# Designing a minibinder for a flavin reductase-like protein

The surface this binder covers, on a flavin reductase-like domain-containing protein, combines hydrophobic and aromatic side chains with exposed strand backbone and polar loops. The 83-residue minibinder meets it with helix 1, the following loop and helix 4. All structures and outcomes here are computed, and no binder has been made or measured.

Target sequence: MSAQDINEGLHYVTYGLYIVTTADEGKQNGLIVNTVFQVTAEPARVAISVNKKSLTHEMITKSRVFAAMPLEQQTPLPFIGIFGFRTGRTFDKLAKVPHKTGFLGCPIVTEHTLSYMEIEVCQTLDVGSHTLFVGEVKDAGVIKPQGTALTYAYYHDVIKGKTPAGATHL

Starting binder: SRRYRRALRAALQAVGERLMEVNLARDGSAGDIPDDPEFRAVLASILRDAAREFPEVESPGFSFRALAERGLSIDEFPDLLMA

Folding the sequences together gives this model.
């Protein structure tokens, strides 16, 4: 079994793309996550996988709450980049982003998002580089009805196909 | 010029999309991670490729090659997209 076999097999795992946020003691933050999935239906439980090195990991560990917002397919890269390229350690990502305060205190991003789920953590699992946070959905709502969700497959396959002529094949 | 700015925006878009793809593939998430020398090397490689792919945007005012040499942090990249 080669590393290439593992990578090729994993290529077909499906994901969305989400903004995940949290708040702790007056500080707020978020990042882009593709590892969001529903675990149980009743009670409604959601899991996320978050890198232990991230500020969001540190904050969720203390606050025990997070929110997840699926992104719409047409979300522009500069908007994704606010959460995906900056570190919240030195930058308030929510300062100029439309949002409301959720029931549990999490910032609910209302631009380019289809819905929100606000979650109270009930279990965690240390999976090495990441922690799997599992929690119960305490509040949820639709932000943009009938929108199309941004998926990792769409981002990876469709966006990648726009590589300019003469691009390297590395 | 308007033509140059359009070309630069398209090139920055392509770089940003590649960078996000690498980050998500590596980690399942993007953002908030402290500076990582290994990832800086990947970003520098993407920037060197962009200098070859988009030679028309290389100028005294902007250079992907110069950014690769300097060791651009991922944290700085949004400022380039917003410009």
């Amino acid at each position: 079994m080669s590393a290439q076999d593992i990578n090729e097999g994993l290529h077909y795992v499906t994901y969305g793309l989400y903004i995940v946020t949290t708040a702790d003691e007056g500080k707020q933050n978020g990042l882009i996550v593709n590892t969001v999935f529903q675990v149980t239906a009743e009670p409604a439980r959601v899991a996320i996988s978050v890198n232990k090195k991230s500020l969001t990991h540190e904050m969720i560990t203390k606050s025990r709450v997070f929110a997840a917002m699926p992104l719409e397919q047409q979300t522009p890269l500069p908007f994704i980049g606010i959460f995906g390229f900056r570190t919240g350690r030195t930058f308030d990502k929510l300062a100029k982003v439309p949002h409301k305060t959720g029931f549990l205190g999490c910032p609910i991003v209302t631009e380019h998002t289809l819905s929100y789920m606000e979650i109270e953590v009930c279990q965690t699992l240390d999976v090495g580089s990441h922690t799997l946070f599992v929690g119960e959905v305490k509040d949820a709502g639709v932000i943009k009805p009938q929108g199309t969700a941004l998926t990792y497959a769409y981002y990876h396959d469709v966006i990648k196909g726009k590589t300019p002529a003469g691009a390297t094949h590395l | 010029s308007r033509r140059y700015r359009r070309a630069l925006r398209a090139a920055l878009q392509a770089v940003g999309e590649r960078l996000m793809e690498v980050n998500l593939a590596r980690d399942g998430s993007a953002g908030d991670i402290p500076d990582d020398p290994e990832f800086r090397a990947v970003l520098a490689s993407i920037l060197r490729d962009a200098a070859r792919e988009f030679p028309e945007v290389e100028s005294p005012g902007f250079s992907f090659r110069a950014l690769a040499e300097r060791g651009l942090s991922i944290d700085e990249f949004p400022d380039l997209l917003m410009a």

Each design is compared with the template, the best binder up to that point. Replacements always refer to the binder.

## The two helices and the loop

Q: What happens with E21→D in helix 1, plus D75→S and P78→F in helix 4?

A: The design ranks better and becomes the template. Binder D21 trades a hydrogen bond to target H156 for one to Y152 and a salt bridge with K160. Binder S75 loses the bond to target T87 but adds one to R86. Where proline touched target F85 and R86, phenylalanine also reaches P78, G81 and I82, plausibly burying more hydrophobic surface. No replacement can be credited alone.

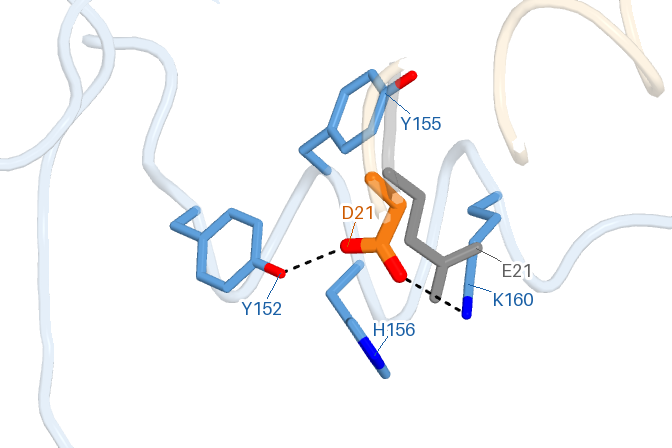
E21→D beside target Y152, Y155, H156 and K160, with the old side chain gray, the new one orange and target residues blue. The close-ups each come from a single predicted structure, whose polar contacts are dashed; the text counts only contacts that most of the models share.

Q: How do I33→K and P34→R fare in the loop?

A: They are predicted to impair binding severely. Binder K33 keeps isoleucine's contact with target N51, but R34 puts a positive charge beside target R89, which proline only grazed. Repulsion and lost proline rigidity may outweigh the salt bridges gained elsewhere.

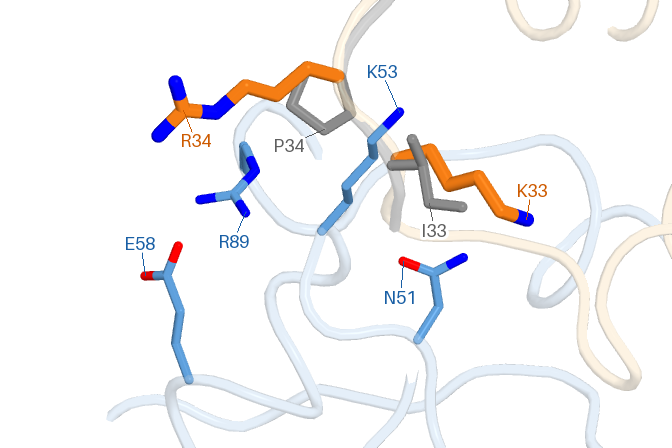
I33→K and P34→R near target N51, K53, E58 and R89.

Q: What about L19→A in helix 1 with F78→Y in helix 4?

A: The pair is predicted to be tolerated, ranking about level, and the template stays. Alanine gives up leucine's contact with target F85. Tyrosine keeps phenylalanine's contacts and adds a hydrogen bond to the backbone of target P78. Both changes may be minor, or they may cancel.

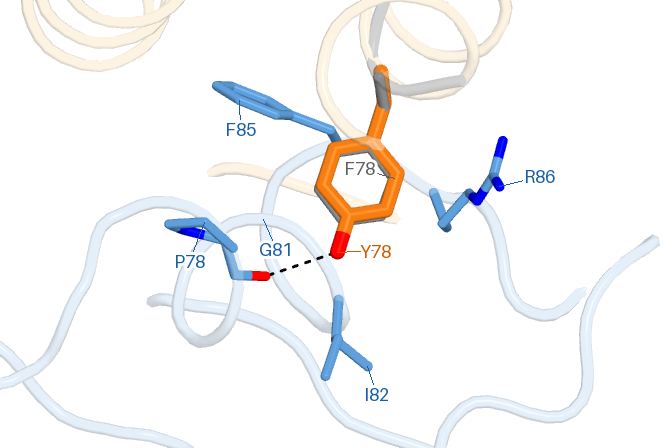
F78→Y among target P78, G81, I82, F85 and R86.

## Along helix 1 and into the loop

Q: What follows from R18→N and L24→A?

A: The design ranks far lower. It has no reliable placement on the target, so its contacts are unknown. In the template, binder R18 touches target K160, while L24 nestles against target L17, N34 and Y152. Alanine may be too small to fill that space.

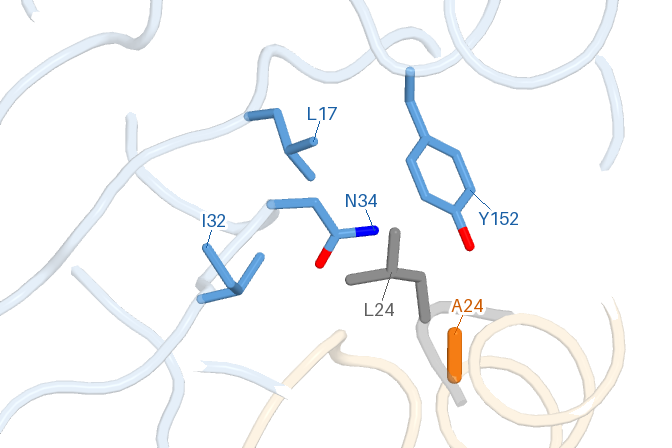
L24→A beside target L17, I32, N34 and Y152.

Q: And M20→S, L24→V and D32→Y together?

A: These are expected to reduce affinity greatly, and no convincing complex emerges. Template M20 lies against target I80, G84, F85 and Y155. Template D32 hydrogen-bonds to target N29, T56 and nearby backbone, and forms a salt bridge with K93. Serine and valine offer less hydrophobic bulk, and tyrosine lacks the charge, so any of them could be responsible.

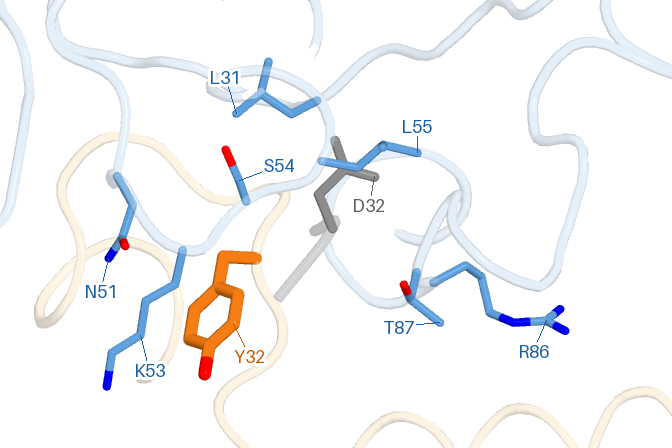
D32→Y amid target L31, N51, S54, L55 and R86.

Q: What do Q13→M and A25→E do in helix 1?

A: They are predicted to improve binding, and both enter the template. Glutamine touched target L77, whereas methionine reaches both L77 and P78, a sensible match for nonpolar neighbours. Binder position 25 goes from brushing target Y152 to a backbone-mediated hydrogen bond with it. Either could supply the gain.

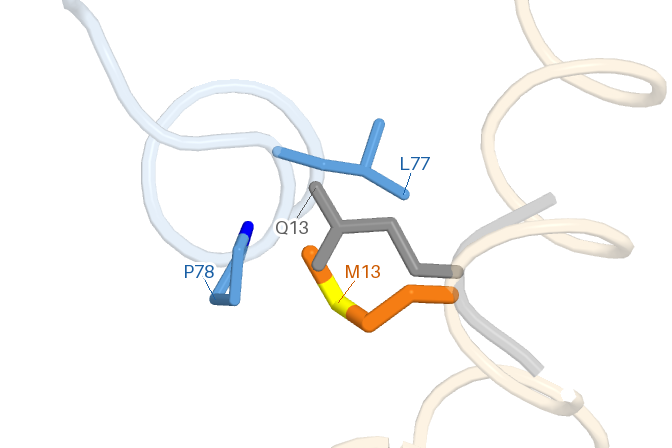
Q13→M next to target L77 and P78.

Q: How does a design with D27→N ending helix 1, A30→P in the loop and M82→I in helix 4 compare?

A: It ranks far worse. Binder N27 retains only backbone-mediated bonds to target N51 and H130. Proline has no amide hydrogen, which may explain why position 30 loses its backbone pairing with target I32. Binder I82 touches target P78 as methionine did, but the binder as a whole sits differently.

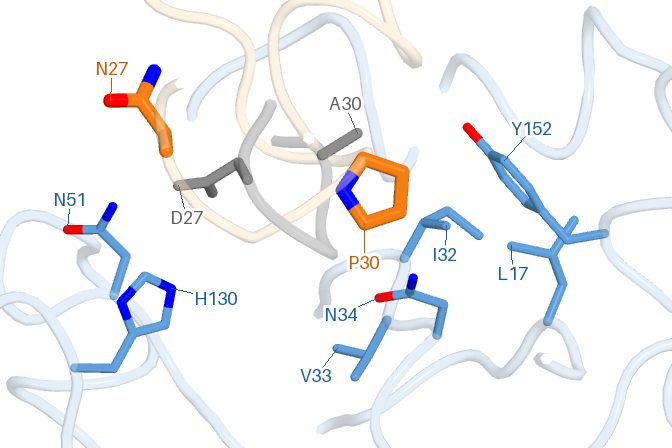
A30→P and D27→N near target I32, V33, N34, N51 and H130.

## The helix faces and the loop's polar contacts

Q: What is the effect of M20→N and F78→N?

A: The combination is predicted to be highly damaging. Binder N20 gains a hydrogen bond to the backbone of target F85 but loses L77, I80 and Y155. Binder N78 retains only target R86. Short polar side chains probably leave this hydrophobic patch poorly covered.

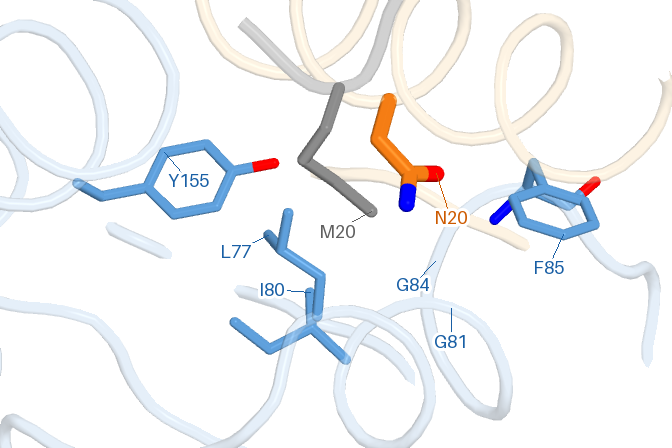
M20→N facing target L77, I80, G84, F85 and Y155.

Q: Where do E17→Q and L24→K leave the design?

A: Far lower in the ranking. Binder Q17 still touches target L77 and I159, but the backbone-mediated bond to Y155 goes. Binder K24 leaves target L17 and N34, touching Y15 and Y152, and the binder shifts. Lysine's charge may be a poor fit for leucine's site.

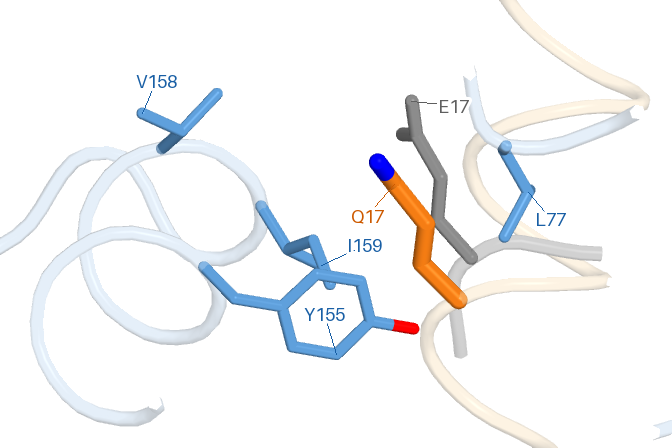
E17→Q near target L77, Y155, V158 and I159.

Q: What results from E17→I with F78→Y?

A: Affinity is expected to fall sharply. Binder I17 keeps glutamate's contacts. Binder Y78 hydrogen-bonds to the backbone of target P78 instead of resting against that residue, and some contacts with target N51 and R86 disappear elsewhere. Tyrosine was tolerated in an earlier pairing, which casts suspicion on E17→I, though the local contacts do not explain the drop.

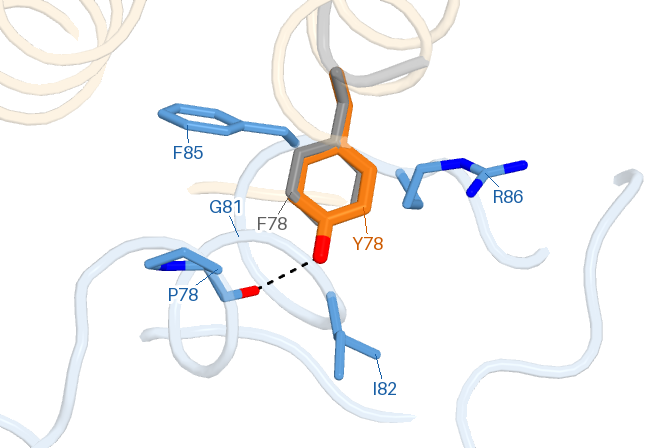
F78→Y beside target P78, G81, I82, F85 and R86.

Q: How about L19→E in helix 1 and D32→L in the loop?

A: This design ranks much worse, with no dependable binding position. Glutamate puts a charge where leucine met target F85. Leucine at binder position 32 is close to aspartate in size, but its side chain can neither hydrogen-bond to target N29 and T56 nor pair with the charge of K93.

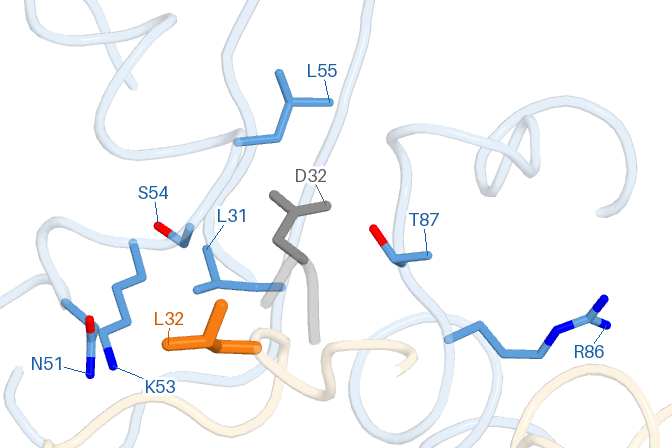
D32→L among target L31, N51, S54, L55 and R86.

Q: What comes of E17→P and F78→L?

A: Binding is predicted to be badly impaired, and the complex is too uncertain to yield contacts. Proline may distort helix 1 where glutamate met target L77, Y155 and I159. Leucine may cover less of target I82 and F85 than the aromatic ring did.

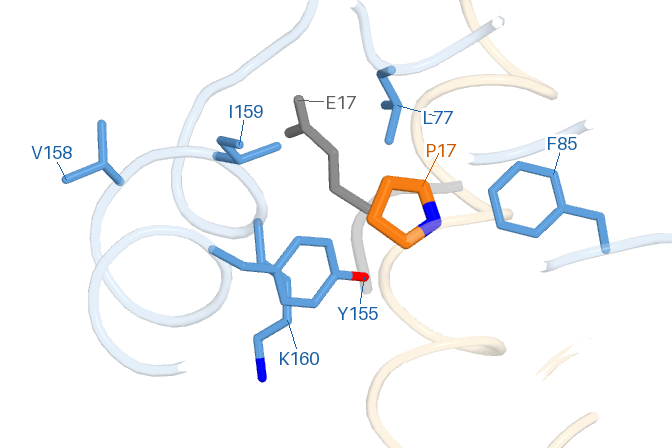
E17→P near target L77, F85, Y155 and I159.

Q: What if G16→A in helix 1 accompanies S75→D, restoring the starting aspartate?

A: The design ranks far lower. Glycine only skimmed target L77, F85 and Y155, while alanine rests on F85. Binder D75 loses serine's hydrogen bonds to target R86 and merely grazes T87. The binder moves, perhaps pushed by the added methyl group or loosened by the lost bonds.

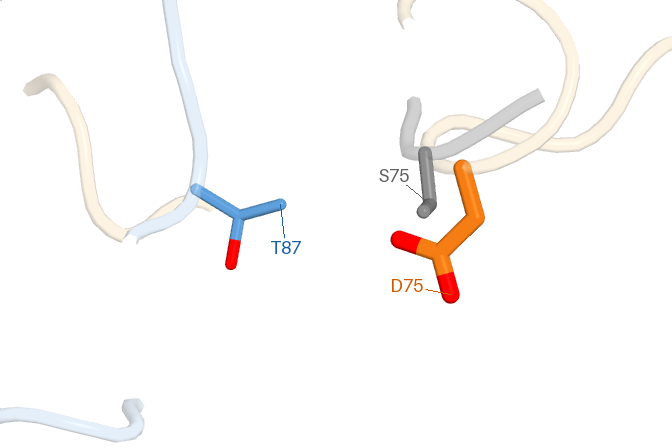
S75→D near target T87, with the old binder superimposed on the new pose.

## The loop beside the target's strands

Q: How do S29→F and D32→L affect the design?

A: They are predicted to be very damaging, leaving no credible docked arrangement. Phenylalanine may crowd the spot where serine met target V33, and leucine again removes the carboxylate that engaged target T56 and K93. Every design lacking binder D32 fares this way, although each carries other replacements.

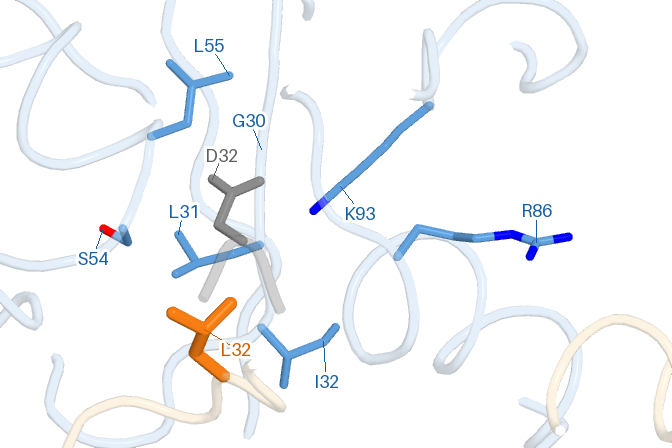
D32→L near target L31, S54, L55, R86 and K93, with the variant superimposed on the earlier design's pose.

Q: What happens with E25→R in helix 1 and G28→N in the loop?

A: The design ranks higher and becomes the template. Binder R25 loses the bond to target Y152, only brushing it and N7. Binder N28 preserves glycine's backbone pairing with target N34, adds a side-chain hydrogen bond to it, and touches T35. That makes asparagine the likelier contributor, though it is not tried alone.

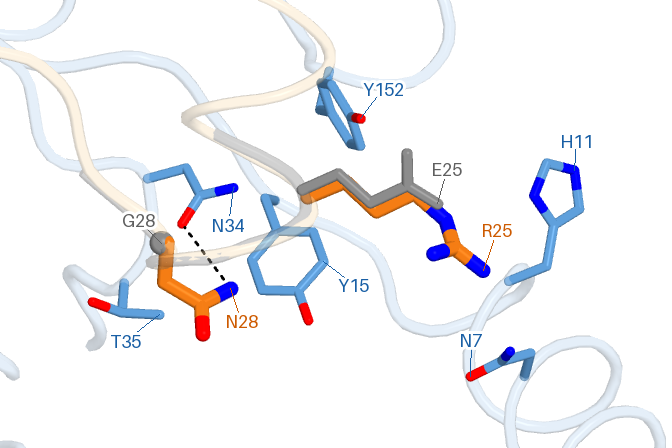
G28→N and E25→R near target N7, N34, T35 and Y152.

## The whole interface

The best design overall carries Q13→M, E21→D, A25→R, G28→N, D75→S and P78→F. It ranks far better than the start, and its interface is predicted with confidence.

Final binder: SRRYRRALRAALMAVGERLMDVNLRRDNSAGDIPDDPEFRAVLASILRDAAREFPEVESPGFSFRALAERGLSISEFFDLLMA

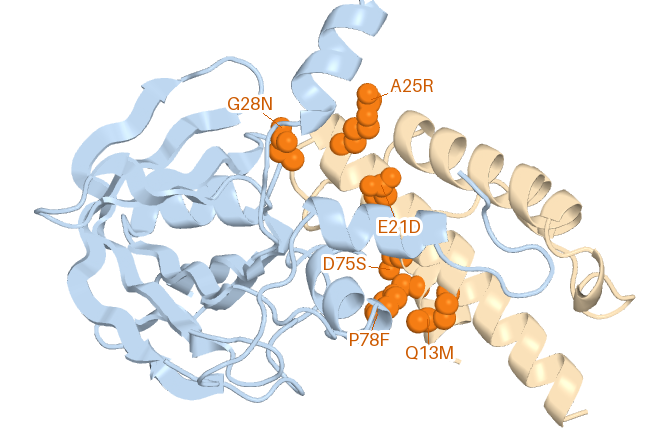
The final complex, with the target pale blue, the binder pale orange and side chains that differ from the start as orange spheres.

Because replacements come in groups, preferences at single positions are inferences. The predictions favor sizeable hydrophobic side chains at binder positions 13, 20 and 24, and an aromatic ring at 78, covering target L17, L77, I80, I82, F85, Y152 and Y155.

They also favor a binder loop whose backbone pairs with target I32, N34 and G84, with N28 bonding to target N34 and D32 engaging target N29, T56 and K93. Binder E17, D21, D27 and S75 supply further polar contacts.

The predictions argue against small or polar residues at binder positions 20 and 24, losing the aspartate at 32, proline at 17 or 30, extra bulk at 16 or 29, and positive charge beside target R89.